Residue replacements in a nanobody against a Bacteroidaceae DUF3791 protein

The target was a DUF3791 domain-containing protein from Bacteroidaceae, with this sequence: MDKQIRDIAYFISFCIEQYMNEKGIDENQVISIFSEHNILDYLNEHYEVLHTQSRQWLIAEIDEIINKSKKQ

The starting nanobody, numbered sequentially along its chain, was: EVQLLESGGGLVQAGDSLRLSCAASGRTSGILAMGWFRQAPGKEREFVAAIILMINLTYYADSVKGRFTISRDNAKNTVYLQMNSLKPEDTAIYYCAATSKYNWYALDEEDAYNYWGQGTQVTVSS

All structures and outcomes here were computed, not measured, so real binding may differ.

The first candidate changed the nanobody's tyrosine 102 to valine and tryptophan 104 to tyrosine, both in CDR3, and predicted binding was weaker. Tyr102 had lain against the target's Ser13, Ile16, Glu17, Glu27 and Ile31, hydrogen bonding to Ser13 and Glu17. The shorter valine lost Ser13 and Glu17, though it formed a backbone hydrogen bond to Glu27. At position 104, the new ring kept the target's Ile12 but exchanged Leu40 for Ala9. Either replacement could have been responsible, and the starting design remained the current lead.

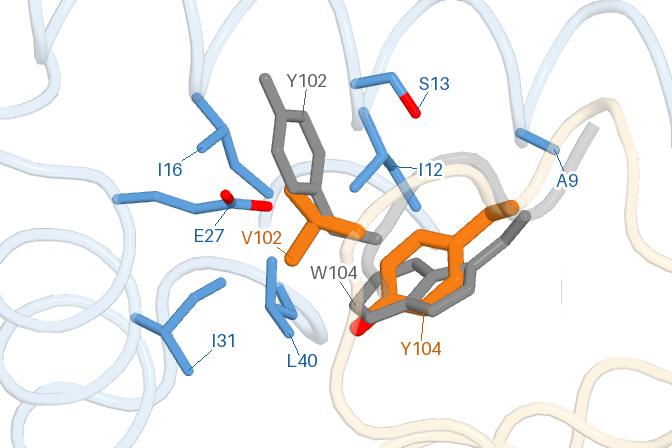
Tyrosine 102 to valine and tryptophan 104 to tyrosine, with old side chains gray, new ones orange and target residues, including Ile12, Ile16 and Glu27, blue. Here and below, any dashes link polar atoms that lie close in one sampled model; some don't hold up in repeat predictions, and the text doesn't count them.

Changing isoleucine 55 to alanine and tyrosine 59 to lysine, both in CDR2, was predicted to diminish binding greatly. Ile55 had rested on the target's Leu40, Asp41 and Asn44, and Tyr59 on its Met1 and Ile5. The candidate could not be placed reliably on the target, so its contacts were unknown. Both replacements removed nonpolar surface, a plausible cause of the loss.

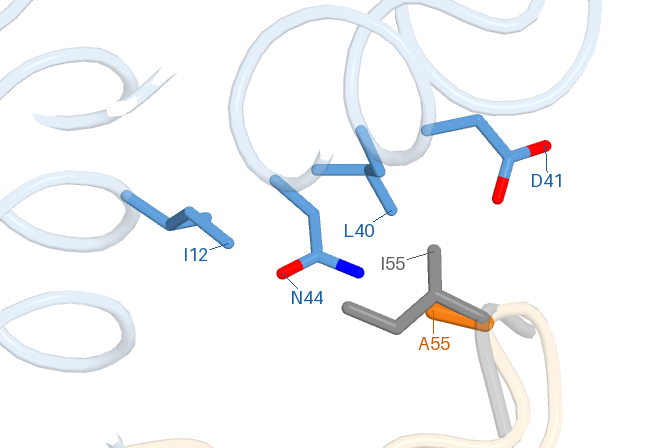
Isoleucine 55 to alanine, overlaid on the earlier pose, near target Leu40, Asp41 and Asn44.

With serine 100 changed to asparagine and alanine 106 to tyrosine in CDR3, the complex was predicted to be destabilized. Ala106 had only grazed the target's Met1 and Arg6, while Ser100 and both new residues made no consistent contact. The nanobody's Trp104 lost its contact with target Leu40, which hinted at an indirect effect on the loop.

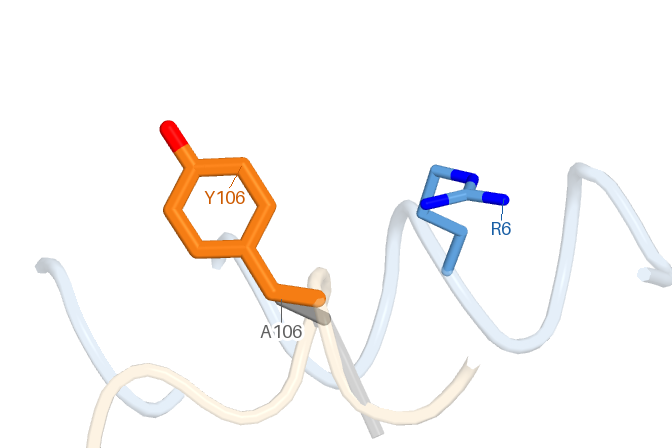
Alanine 106 to tyrosine, beside target Arg6.

Tryptophan 104 to tyrosine, on its own, left predicted binding about the same. The smaller ring gave up the target's Leu40, packed against Ala9 and Ile12, and gained a backbone hydrogen bond to Ser13. Elsewhere, the nanobody's Met54 reached target Ser35, its Tyr59 reached Ala9, and its Tyr102 traded Glu17 and Ile31 for Met20. These changes apparently balanced, and the replacement was not kept. The result also pointed to Val102 as the likelier problem in the first candidate.

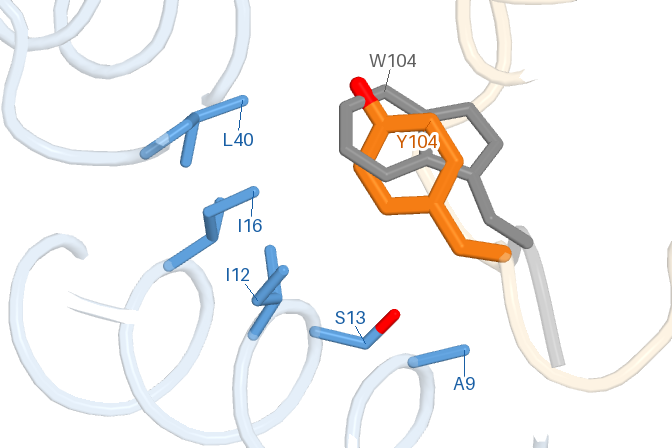
Tryptophan 104 to tyrosine, among target Ala9, Ile12, Ser13, Ile16 and Leu40.

The next candidate paired tyrosine 59 to tryptophan with tyrosine 105 to asparagine, and predicted binding was far weaker. In CDR3, Tyr105 had stretched along the target's helical residues Ala9, Tyr10 and Ser13, with a backbone hydrogen bond to Arg6. No dependable binding arrangement emerged for the candidate. Asparagine may have been too small and polar to cover that surface, or Trp59 may have crowded the target's Met1 and Ile5.

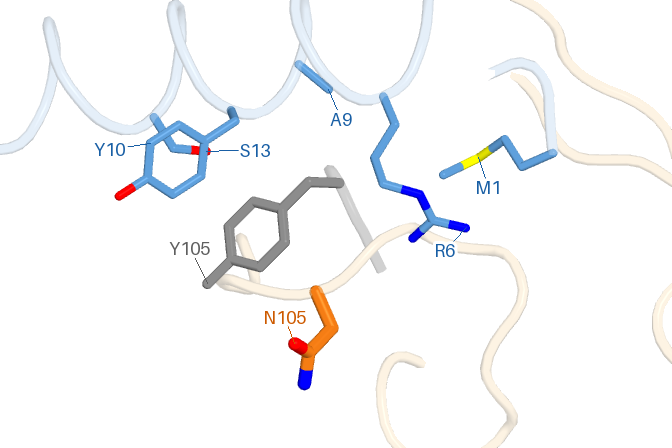
Tyrosine 105 to asparagine, superimposed on the earlier pose, with target Arg6, Ala9, Tyr10 and Ser13.

Leucine 57 to asparagine, together with tyrosine 102 to tryptophan, was predicted to destabilize the complex severely. Leu57, in CDR2, had made a hydrophobic contact with the target's Ile5, for which a polar amide is a poor partner. The larger Trp102 might also have fitted badly around target Ile16 and Glu17. The modelled placement was too uncertain to tell.

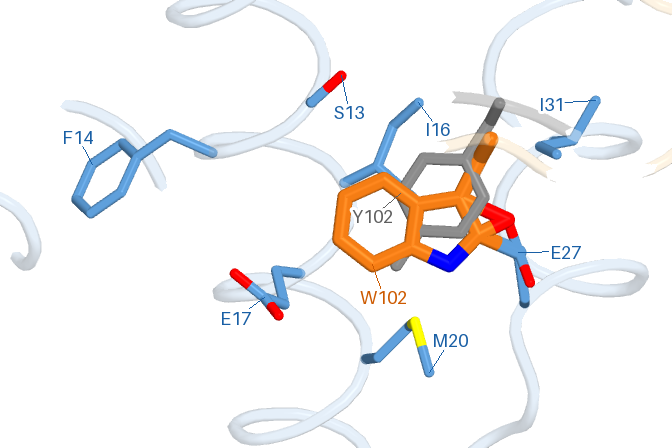
Tyrosine 102 to tryptophan, with target Ser13, Ile16, Glu17, Met20 and Glu27.

Replacing leucine 57 with proline and tyrosine 105 with isoleucine was predicted to diminish binding sharply, and left no trustworthy model of the complex. Both new residues were nonpolar, so shape may have mattered. Proline restricts the backbone and offers less reach toward the target's Ile5, while branched isoleucine cannot reproduce a flat ring lying along its Ala9 and Tyr10.

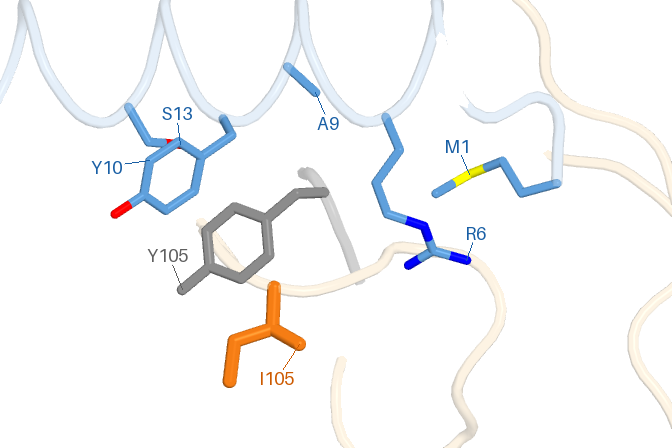
Tyrosine 105 to isoleucine, overlaid on the earlier pose, near target Arg6, Ala9, Tyr10 and Ser13.

A single replacement, isoleucine 55 to threonine, made predicted binding much weaker. Threonine branches as isoleucine does, but is shorter and carries a hydroxyl. The candidate's position on the target was unresolved. Along with the earlier Ala55 candidate, this suggested that the patch at target Leu40, Asp41 and Asn44 needed a sizeable hydrophobic partner, despite being partly polar.

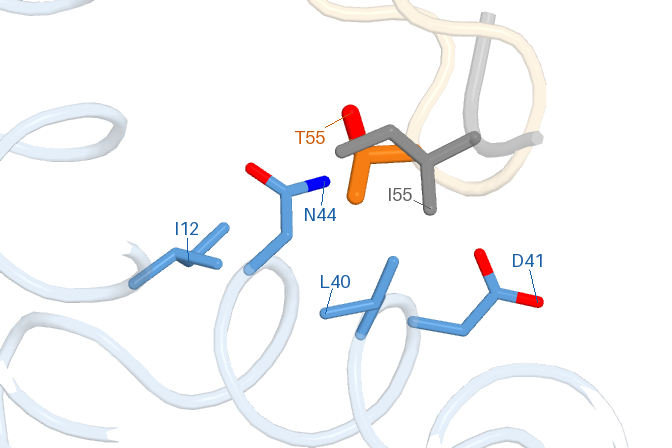
Isoleucine 55 to threonine, with target Ile12, Leu40, Asp41 and Asn44.

Leucine 32 to tyrosine in CDR1 and aspartate 108 to glycine in CDR3 were together predicted to destabilize the complex strongly. Leu32 had touched the target's Ile31, while Asp108 had packed against Met1 and formed a salt bridge with Arg6. Glycine cannot supply that charge pairing, and tyrosine may have been too bulky. With no reliable structure, neither explanation could be singled out.

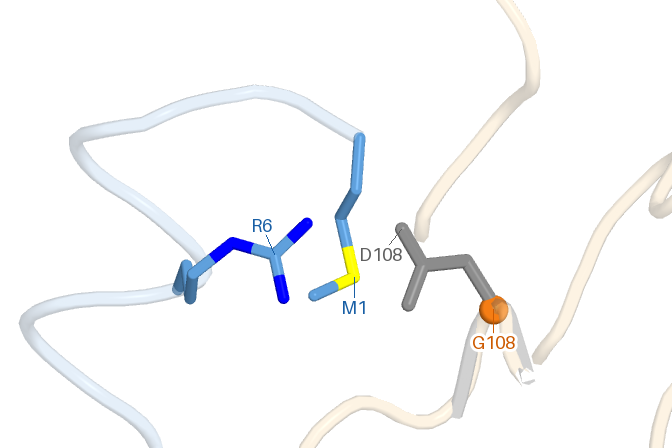
Aspartate 108 to glycine, superimposed on the earlier pose, beside target Met1 and Arg6.

When tyrosine 102 alone was changed to phenylalanine, predicted binding was weaker and the nanobody's placement became doubtful. Phenylalanine keeps the ring but lacks the hydroxyl, the likely source of the hydrogen bond to target Glu17. That bond had vanished without net cost in the Tyr104 candidate, however, so the hydroxyl may have suited this partly acidic surface in a more general way.

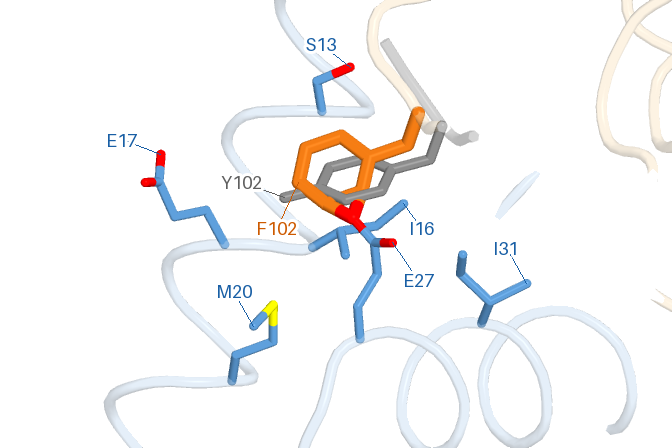
Tyrosine 102 to phenylalanine, among target Ser13, Ile16, Glu17, Met20, Glu27 and Ile31.

Combining tryptophan 104 to tyrosine with alanine 106 to leucine was predicted to boost binding. Tyr104 again packed against the target's Ala9 and Ile12, with a backbone hydrogen bond to Ser13. The nanobody's Met54 gained target Ser35, and its Tyr102 gained Met20 while losing Ile31 and the Glu17 hydrogen bond. Since Tyr104 alone had been neutral, Leu106 seemed to make the difference, at least in this pairing. It had no lasting contact with the target, so the contacts did not explain how. This candidate became the current lead.

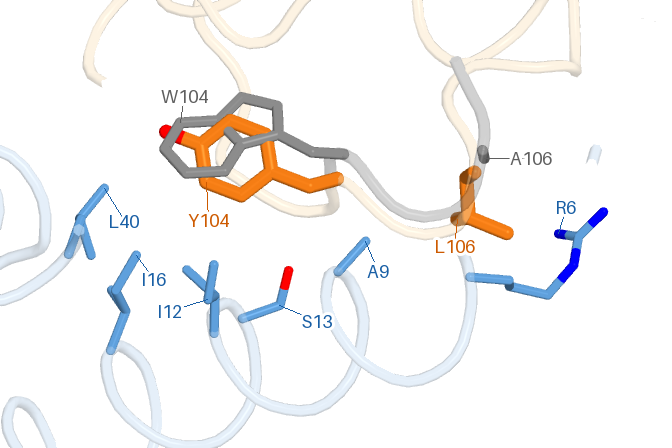
Tryptophan 104 to tyrosine and alanine 106 to leucine, with target Arg6, Ala9, Ile12 and Ser13.

On that background, leucine 57 to arginine with tyrosine 102 to isoleucine gave far weaker predicted binding and no credible arrangement of the two proteins. Arginine put a charge where leucine had met the target's hydrophobic Ile5. Isoleucine removed the ring that had spanned target Ser13, Ile16, Met20 and Glu27. Either change could have disrupted the fit.

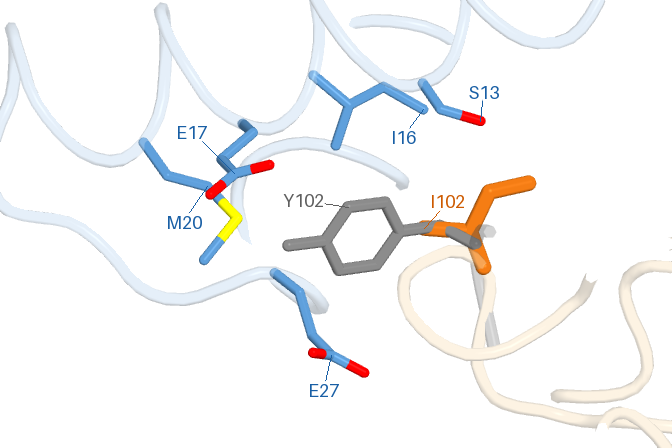
Tyrosine 102 to isoleucine, overlaid on the earlier pose, near target Ser13, Ile16, Met20 and Glu27.

Changing lysine 101 to serine in CDR3 was predicted to stabilize the complex. Lys101 had made no persistent contact, and Ser101 only brushed the target's Glu27, too little to account for the gain. A short side chain may have let the loop settle more easily around the neighboring Tyr102. Ser101 joined Tyr104 and Leu106 in the current lead.

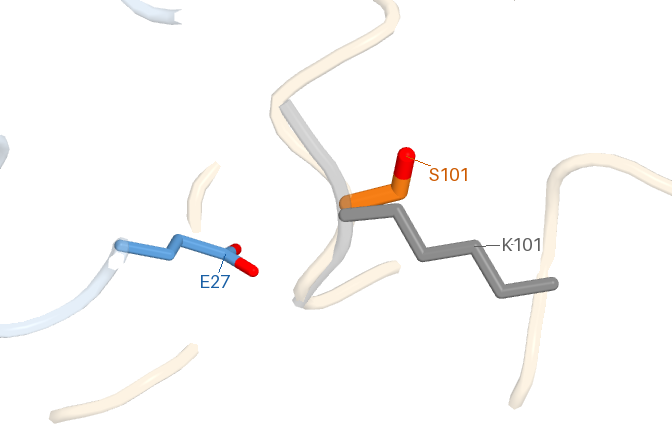
Lysine 101 to serine, beside target Glu27.

For leucine 57 to histidine with tyrosine 59 to glutamate, predicted binding was much weaker. In the current lead, Leu57 touched the target's Ile5, and Tyr59 covered its Met1, Ile5 and Ala9. The candidate yielded no convincing complex, possibly because a polar ring and a negative charge were poor partners for this nonpolar stretch.

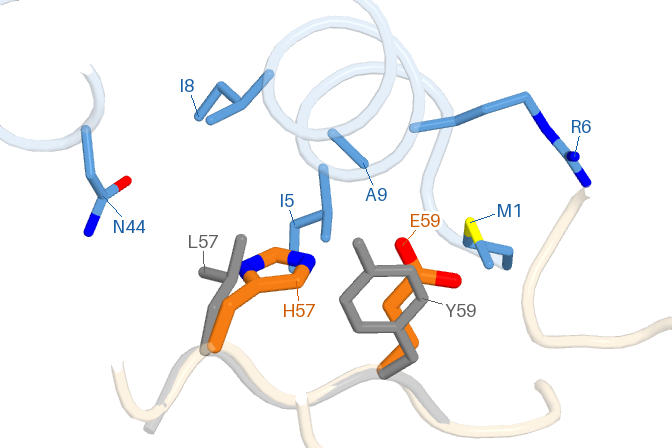
Leucine 57 to histidine and tyrosine 59 to glutamate, superimposed on the earlier pose, with target Met1, Ile5 and Ala9.

Serine 100 to tyrosine and serine 101 to arginine were jointly predicted to diminish binding. Both serines had just skimmed the target's Glu27. Tyr100 did no more, and Arg101 formed no stable contact despite its complementary charge. The contacts offered little explanation, though the result fitted a preference for small residues here, and the current lead was kept.

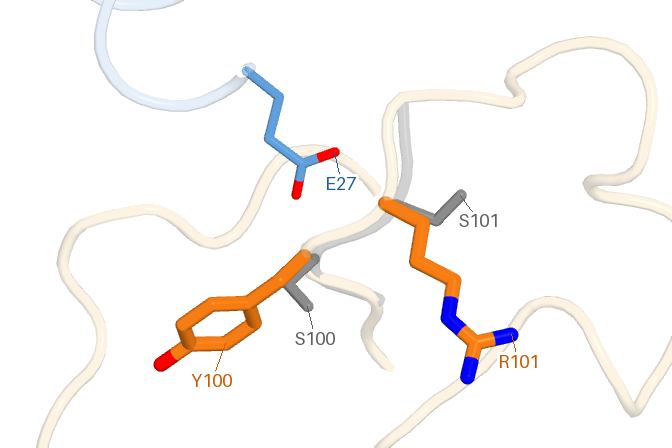
Serine 100 to tyrosine and serine 101 to arginine, with target Glu27.

Asparagine 56 to glycine with tyrosine 59 to threonine, both in CDR2, was predicted to boost binding greatly. Position 56 made no regular contact before or after. Thr59 kept the target's Met1 but gave up Ile5 and Ala9, while the nanobody's Asp108 gained a hydrogen bond to the backbone of Met1. Glycine may have eased the turn between Ile55 and Leu57, or the compact threonine may have let the target's N-terminus settle. Their contributions could not be separated, and both were carried forward.

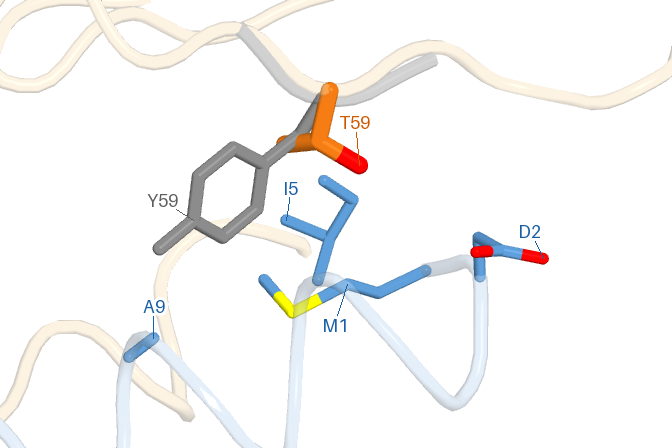
Tyrosine 59 to threonine, near target Met1, Asp2, Ile5 and Ala9.

That candidate was the best overall, with a confidently modelled interface and much stronger predicted binding than the start. It carried Gly56, Thr59, Ser101, Tyr104 and Leu106, and its sequence was: EVQLLESGGGLVQAGDSLRLSCAASGRTSGILAMGWFRQAPGKEREFVAAIILMIGLTTYADSVKGRFTISRDNAKNTVYLQMNSLKPEDTAIYYCAATSSYNYYLLDEEDAYNYWGQGTQVTVSS

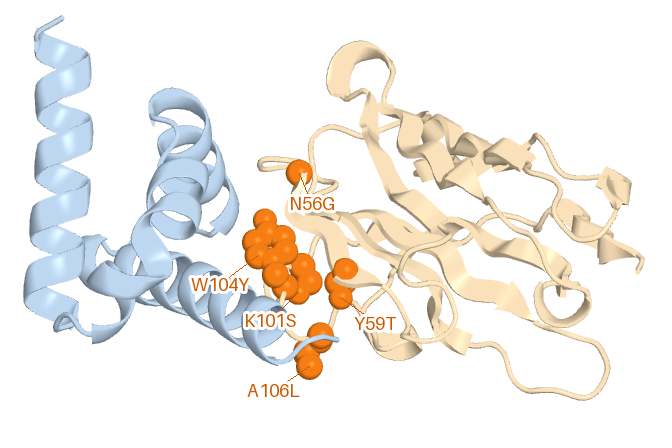
The whole final complex, with the target pale blue, the nanobody pale orange and side chains that differ from the start as orange spheres.

Against this target, the predictions favored an aromatic CDR3 along the helix running from Arg6 to Met20. The nanobody's Tyr102 covered target Ser13, Ile16, Glu17, Met20 and Glu27, and no substitute tried matched it. Tyr105 lay along target Ala9 and Tyr10, and position 104 accepted either tyrosine or tryptophan against Ile12. The acidic Asp108 paired with the target's Arg6.

The predictions also favored hydrophobic nanobody residues on either side: Leu32 against target Ile31, Met54 and Ile55 against Leu40, and Leu57 against Ile5. The gains came with small residues at nanobody positions 56, 59 and 101, and with leucine at 106 alongside Tyr104, mostly at sites with little direct contact.

The clearest changes to avoid were a smaller, polar residue at nanobody position 55 and loss of the tyrosine at 102. Replacing Leu32, Leu57, Tyr105 or Asp108, putting a charge or tryptophan at 59, or enlarging 100 and 101 was also disfavored, although these were only tried in pairs and their individual effects remained uncertain.